# Mutating a minibinder against bacterial calpastatin

Target, calpastatin: MNLQRFLDAQAPVYDRALEELKAGCKQSHWIWFVFPQHRGLGCSQRAQFYGIECLDEARAFQKHPVLGPRLHECTTAVLSHTRKSASQILGAPDDLKFFSCMTLFSEAAPEELVFRLALQAFFNGAKDPETLRLCGLTSRKPLSVRAATSGNQHNLSAVSEPHMR

Starting binder: MSELNDDELKELLKKVKSQFANLASYMAKNGDKSEASKREERRLGARTFEILAEFERRGAMDDDVGAILRYLQHWAPQQ

The two are predicted to dock like this:
Amino acid sequence: MNLQRFLDAQAPVYDRALEELKAGCKQSHWIWFVFPQHRGLGCSQRAQFYGIECLDEARAFQKHPVLGPRLHECTTAVLSHTRKSASQILGAPDDLKFFSCMTLFSEAAPEELVFRLALQAFFNGAKDPETLRLCGLTSRKPLSVRAATSGNQHNLSAVSEPHMR
Amino acid sequence: MSELNDDELKELLKKVKSQFANLASYMAKNGDKSEASKREERRLGARTFEILAEFERRGAMDDDVGAILRYLQHWAPQQ
């Protein structure tokens, strides 16, 4: 696995990214390589280039002597702002990239508590189902927008499908 | 909404999604179970789905729009 792409991307901006997270407000563009997500979640050049290929690459990222501590440090910085939503800290849709990242690394490195704590604090303990599917942990595919809207009526109080509460 | 180009529609989508997420987070953190808040949460979610449906109709889904769609398709806990 070639994790050098993350080291190269982080080198010029890591200190700024960490300071923005400590302040609780993302201001510049670094989400793709600071909080990487599974490669299968997107089709763009950046999604493919900075995408994590599999759980083994996520584990290697977390074990890396620079990248692992940086991911932990940045996640800890986000966790210092639990009075805000992830959307208030990171903006849309970067909050959802963070959700997918925390899901991926909670599965790749379950001994690292920080990822599960972030899911608890910002996403009510939910995990990103598409990330789980791409990692081979489930087989369910998401519904279309129209189907998801139609399926919501029976479960307004106990949501079982893509839902609005 | 048909008058908005794809970039303008995307900015509207991000705004409405952020309003939805912020309300859901506020309700969960403060234990707000009022019908007024639940109604507003449903309204914002429905609005987000309307905008997503327009992207689907245009064939203009990109990675950012897709991420928001996947978020809304799942059991989002109240938060």
């Amino acid at each position: 696995m070639n994790l050098q792409r993350f080291l190269d991307a982080q080198a010029p901006v890591y200190d700024r990214a960490l300071e923005e997270l400590k302040a609780g407000c993302k201001q510049s563009h670094w989400i793709w390589f600071v909080f990487p997500q599974h490669r299968g979640l997107g089709c763009s050049q950046r999604a493919q280039f900075y995408g994590i290929e599999c759980l083994d690459e996520a584990r290697a990222f977390q074990k890396h002597p620079v990248l692992g501590p940086r991911l932990h440090e940045c996640t800890t910085a986000v966790l210092s702002h639990t009075r805000k939503s992830a959307s208030q800290i990171l903006g849309a849709p970067d909050d959802l990239k963070f959700f997918s990242c925390m899901t991926l690394f909670s599965e790749a490195a379950p001994e690292e508590l920080v990822f599960r704590l972030a899911l608890q604090a910002f996403f009510n303990g939910a995990k990103d189902p598409e990330t789980l599917r791409l990692c081979g942990l489930t087989s369910r595919k998401p519904l279309s927008v129209r189907a998801a809207t139609s399926g919501n009526q029976h479960n307004l109080s106990a949501v079982s499908e893509p839902h609005m509460r | 909404m048909s008058e908005l180009n794809d970039d303008e529609l995307k900015e509207l989508l991000k705004k409405v999604k952020s309003q939805f997420a912020n309300l859901a987070s506020y309700m969960a953190k403060n234990g707000d179970k009022s019908e007024a808040s639940k109604r507003e949460e449903r309204r914002l979610g429905a609005r987000t789905f309307e905008i997503l449906a327009e992207f689907e109709r245009r064939g203009a889904m990109d990675d950012d729009v897709g991420a928001i769609l996947r978020y809304l398709q799942h059991w989002a806990p109240q938060q």

All structures and binding outcomes here were computed, not measured, with each verdict resting on a predicted interface.

## Trial 1: p.Ala28Met

The mutation p.Ala28Met, in helix 1 of the binder, outperformed the starting design in silico. Ala28 had made no consistent contact with the target, whereas Met28 lay against Asn124 in a target loop. The longer, flexible side chain probably bridged a gap that a methyl group could not. The binder also shifted, bringing its Phe49 against target Leu156, so the benefit may not have been purely local. This variant became the template, the design on which further mutations were made.

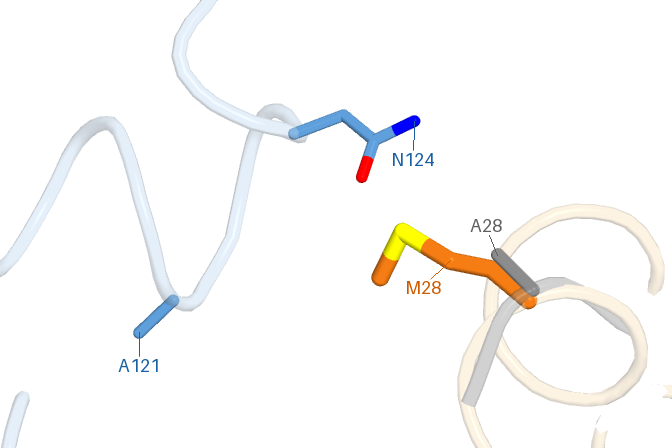
Binder p.Ala28Met near target Ala121 and Asn124, with the old binder overlaid on the new pose, the old side chain in gray, the new one in orange and target residues in blue. These views use one predicted model apiece and draw its polar contacts as dashes; only those that persist from model to model count as bonds in the text.

## Trial 2: p.Leu52Glu

In helix 2, p.Leu52Glu gave a far poorer predicted binder than the template. Leu52 had touched target Val145 in the starting design but had no stable partner on the target in the template, and the Glu52 variant could not be placed reliably. Lost contacts therefore did not explain the result. One possibility was that a charge at this hydrophobic position disturbed the packing of the binder's own helices. Leu52 was kept.

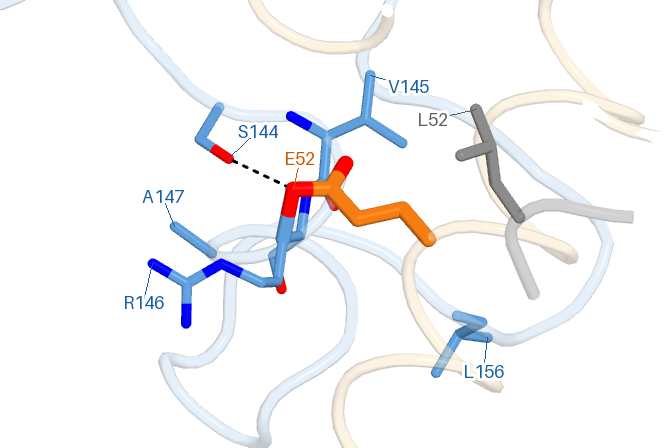
Binder p.Leu52Glu with target Ser144, Val145, Arg146, Ala147 and Leu156.

## Trial 3: p.Ser18Lys

The helix 1 mutation p.Ser18Lys was strongly disfavored by the calculation. Ser18 had formed a hydrogen bond with Ser87 in a target helix, and with lysine there, no dependable binding arrangement emerged. Serine makes its hydrogen bonds close to the backbone, so a long, charged replacement may have both broken the bond and crowded the site. The template stayed as it was.

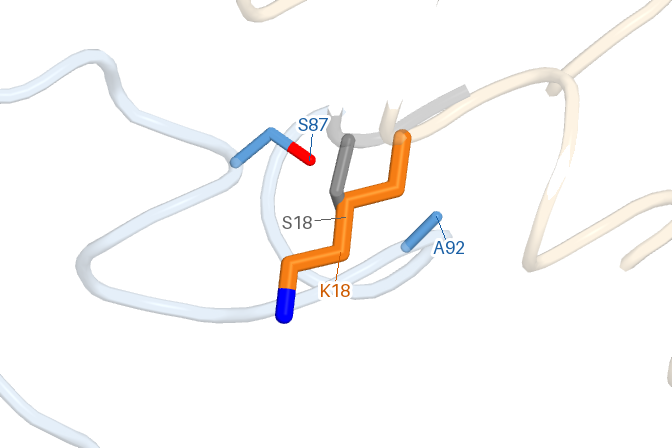
Binder p.Ser18Lys beside target Ser87 and Ala92.

## Trial 4: p.Tyr71Met

With p.Tyr71Met in helix 3, the design underperformed the template in silico by a wide margin. Tyr71 had rested against Leu96, a hydrophobic residue in a target helix, while the Met71 variant had no well-defined position on the target. Methionine is hydrophobic too, which suggested that the site needed something more specific, perhaps the broad, rigid face of an aromatic ring. The mutation was dropped.

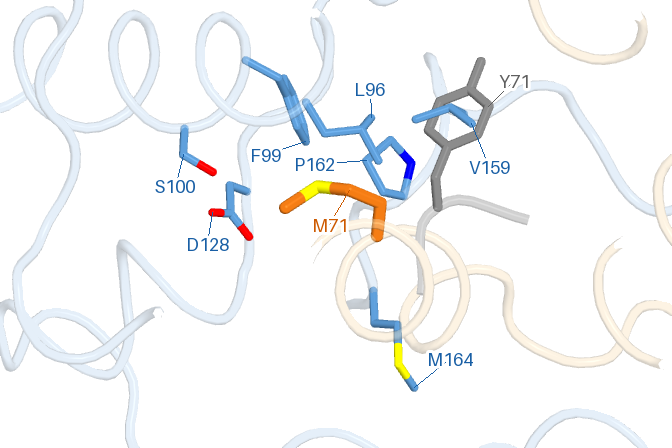
Binder p.Tyr71Met with target residues including Leu96, Phe99 and Ser100.

## Trial 5: p.Tyr71Asn

At the same position, p.Tyr71Asn was computed to be highly unfavorable. The modelled complex was too uncertain to show what replaced the contact between Tyr71 and target Leu96. A short, polar amide would be expected to cover a leucine poorly. Since neither a flexible hydrophobic side chain nor a small polar one could stand in, the size and shape of the ring probably mattered, and Tyr71 remained.

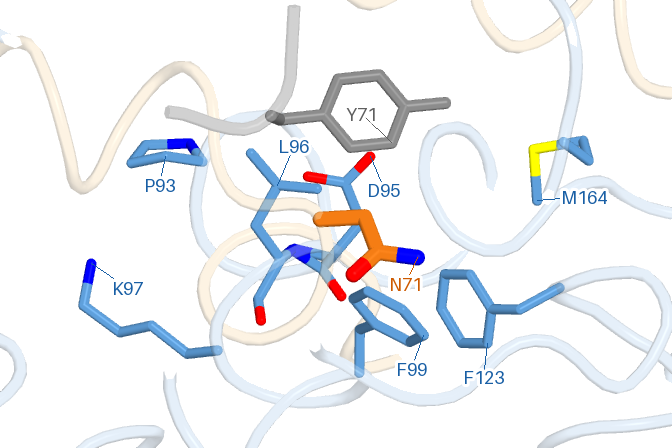
Binder p.Tyr71Asn, overlaid on the earlier design's pose, near target residues including Pro93, Leu96 and Phe99.

## Trial 6: p.Asp64Gly

The variant carrying p.Asp64Gly, in helix 3, was a poorer predicted binder than the template. Asp64 had leaned on Pro93 in a target loop and formed a salt bridge with target Lys97. Gly64 only grazed Pro93 and had no charge to offer the lysine. The binder shifted and its Arg70 gained contact with target Leu41, but this apparently did not make up for the loss. Glycine may also have loosened the helix. Asp64 was retained.

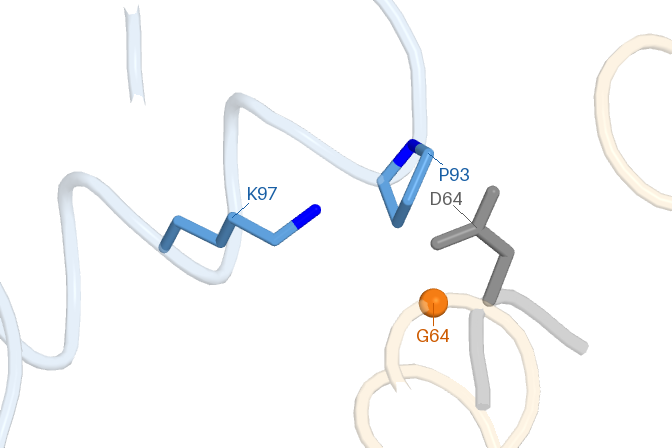
Binder p.Asp64Gly with target Pro93 and Lys97.

## Trial 7: p.Met61His

In a binder loop, p.Met61His greatly underperformed in silico. Met61 had no persistent contact with the target, yet replacing it left the binder's placement in doubt, so the contacts offered no explanation. The methionine may have helped position the nearby start of helix 3 from within the binder. The mutation was not carried forward.

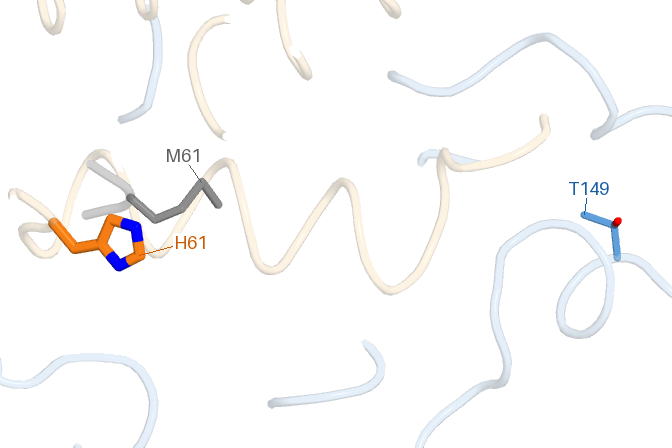
Binder p.Met61His near target Thr149.

## Trial 8: p.Asp63Ala

The mutation p.Asp63Ala, early in helix 3, was heavily disfavored by the calculation. Asp63 had nestled against the target loop of Gly42, Cys43 and Ser44, hydrogen bonding to the backbone of Cys43 and Ser44 and to the Ser44 side chain. The alanine variant yielded no trustworthy complex. A carboxylate is well suited to accepting hydrogen bonds from backbone amides and hydroxyls, which a methyl group cannot do, so the mutation probably removed a polar anchor. The template kept Asp63.

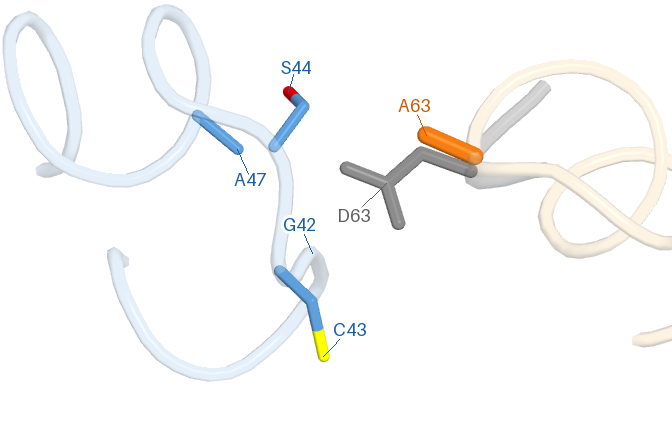
Binder p.Asp63Ala, overlaid on the earlier design's pose, with target Gly42, Cys43, Ser44 and Ala47.

## Trial 9: p.Ser18Leu

Back in helix 1, p.Ser18Leu produced a much poorer predicted binder. Leucine had no hydroxyl to continue the hydrogen bond to target Ser87, and the variant's position on the target was unresolved. Lysine and leucine differ in charge, but both are considerably larger than serine. Their shared outcome pointed to a tight site suited to a small polar residue, and Ser18 stayed.

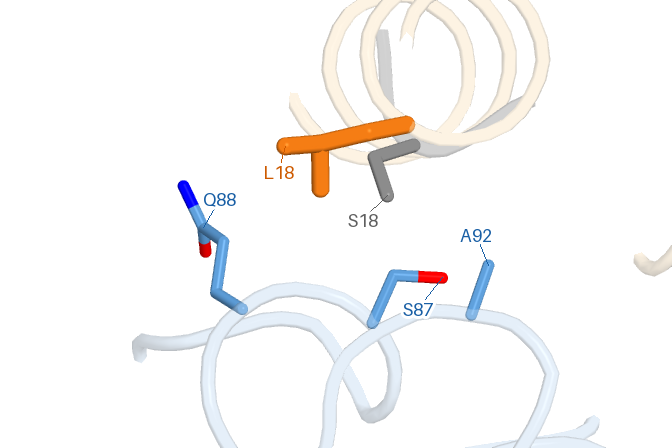
Binder p.Ser18Leu beside target Ser87, Gln88 and Ala92.

## Trial 10: p.Ala67Phe

In helix 3, p.Ala67Phe outperformed the template in silico by a wide margin. Ala67 had only brushed target Leu96. Phe67 pressed against Leu41, Leu96 and Lys97 in the target's helices and against Gln37 in one of its loops. The ring probably filled a hollow that alanine had left vacant, with the leucines and the hydrocarbon stem of the lysine providing a nonpolar lining. The binder also shifted, and its Arg70 settled against target Leu41. This variant, carrying Met28 and Phe67, became the template.

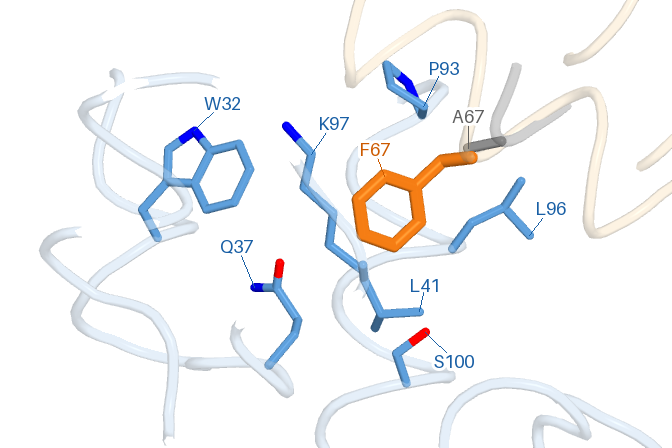
Binder p.Ala67Phe among target residues including Gln37, Leu41, Leu96 and Lys97.

## Trial 11: p.Phe67Arg

Changing that residue again, p.Phe67Arg was computed to be strongly unfavorable. Arg67 still lay against target Leu41 and Leu96, and it formed hydrogen bonds with target Gln37, Ser100 and the Leu96 backbone, but the contact with Lys97 was gone. As the binder shifted, its Asp63 gained contact with target Cys43 and its Arg70 lost its packing against Leu41. The new hydrogen bonds probably could not repay the cost of losing the ring and burying a charge between leucines. Phe67 was kept.

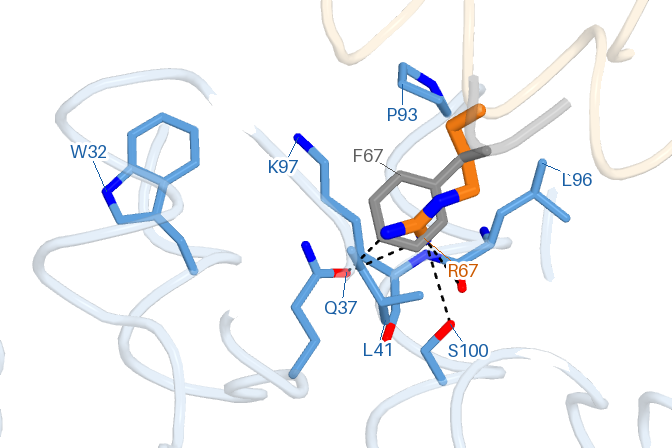
Binder p.Phe67Arg among target residues including Gln37, Leu41, Leu96 and Ser100.

## Trial 12: p.Asp64Tyr

The helix 3 mutation p.Asp64Tyr made a far poorer predicted binder than the template. Asp64 had still been touching target Pro93 and pairing with Lys97, whereas the tyrosine variant could not be positioned with any certainty. The neutral ring could not form the salt bridge and may have been too bulky beside the proline. The template was unchanged.

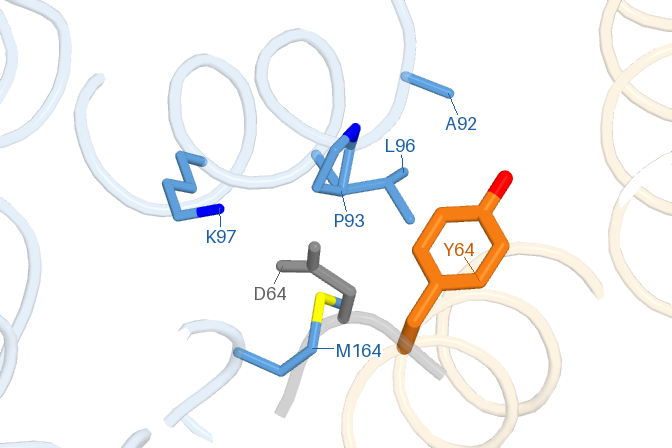
Binder p.Asp64Tyr with target residues including Ala92, Pro93, Leu96 and Lys97.

## Trial 13: p.Asp64Met

At the same site, p.Asp64Met was sharply disfavored by the calculation. The binder adopted a different pose, in which Met64 had no lasting contact with target Pro93, Lys97 or any other part of the target. Glycine, tyrosine and methionine differ widely in size, but all removed the negative charge. Loss of the salt bridge was thus the simplest common explanation, and Asp64 again remained.

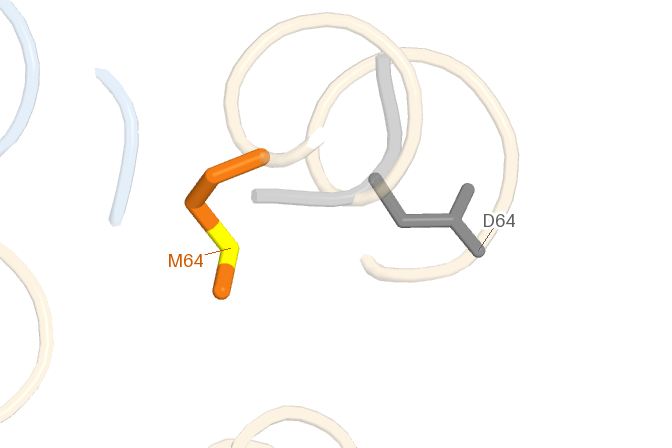
Binder p.Asp64Met, with the old binder overlaid on the new pose and no target residue near enough to be drawn.

## Trial 14: p.Lys17Tyr

With p.Lys17Tyr in helix 1, the design was a far better predicted binder than the template. Lys17 had lain against target Ala92 and Leu96 and formed a salt bridge with target Asp95. In a shifted pose, Tyr17 kept the Ala92 and Leu96 contacts, while both resting on Asp95 and hydrogen bonding to it. The ring probably covered the nonpolar patch more fully than the flexible lysine had, and its hydroxyl still gave the aspartate a polar partner. Tyr17 joined Met28 and Phe67 in the template.

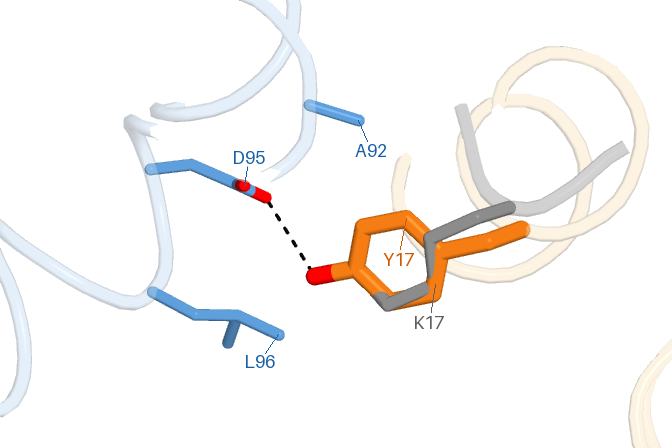
Binder p.Lys17Tyr with target Ala92, Asp95 and Leu96.

## Trial 15: p.Asn22Asp

The helix 1 mutation p.Asn22Asp was computed to be roughly neutral. Although the binder shifted, Asp22 did what Asn22 had done, hydrogen bonding to Ser85 in a target loop and touching target Gln88. The two side chains have nearly the same shape and both can accept a hydrogen bond, so the added charge seemed to matter little. The template kept Asn22.

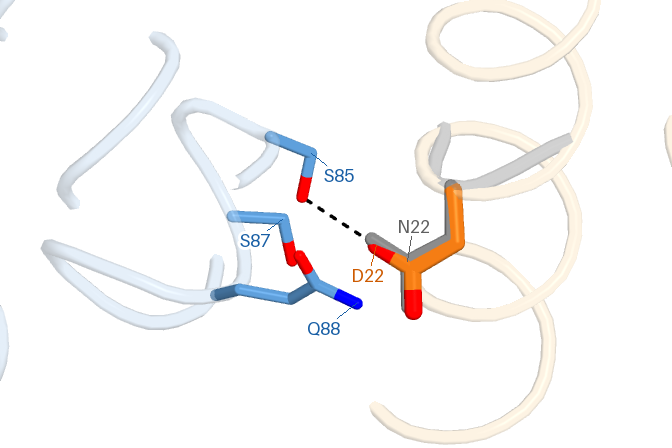
Binder p.Asn22Asp, with the old binder overlaid on the new pose, near target Ser85, Ser87 and Gln88.

## The final design

The best design was the template from trial 14, carrying p.Lys17Tyr, p.Ala28Met and p.Ala67Phe. It far outperformed the starting design in silico, and its interface was predicted with confidence.

Final binder: MSELNDDELKELLKKVYSQFANLASYMMKNGDKSEASKREERRLGARTFEILAEFERRGAMDDDVGFILRYLQHWAPQQ

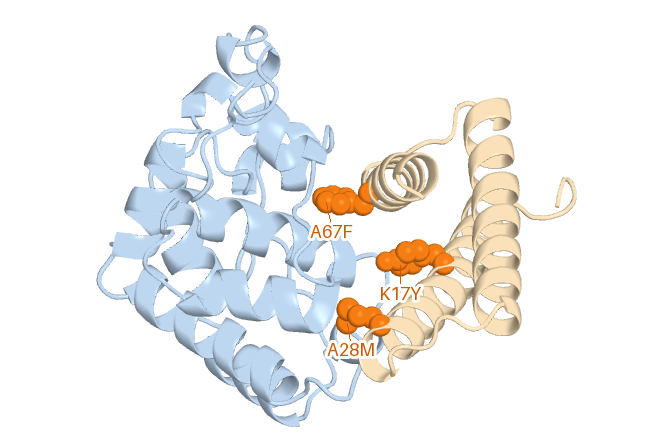
The whole final complex, with the target in pale blue, the binder in pale orange and the side chains changed from the start (Tyr17, Met28 and Phe67) as orange spheres.

## What this target wants from a binder

The predictions favored a binder whose helices 1 and 3 surrounded target Leu96 with aromatic side chains. The large computed gains came from Phe67, which also reached target Gln37, Leu41 and Lys97, and from Tyr17, which combined packing with a hydrogen bond to target Asp95. Binder Tyr71 completed the group, lying against target Leu96 and Phe99 in the final model. Elsewhere, methionine was favored over alanine at binder position 28, where it reached target Asn124.

Around that core, the predictions favored short polar side chains on the binder: Asp63 for the target's Gly42 to Ser44 loop, Asp64 for target Lys97, and Ser18 for target Ser87. Binder position 22 accepted either asparagine or aspartate opposite target Ser85.

The binder changes to avoid, by these predictions, were bulk at position 18, arginine in place of the ring at 67, loss of the ring at 71, and loss of the carboxylate at 63 or 64. Replacing Leu52 with glutamate or Met61 with histidine was also strongly disfavored, so a residue without steady target contacts was not necessarily free to change.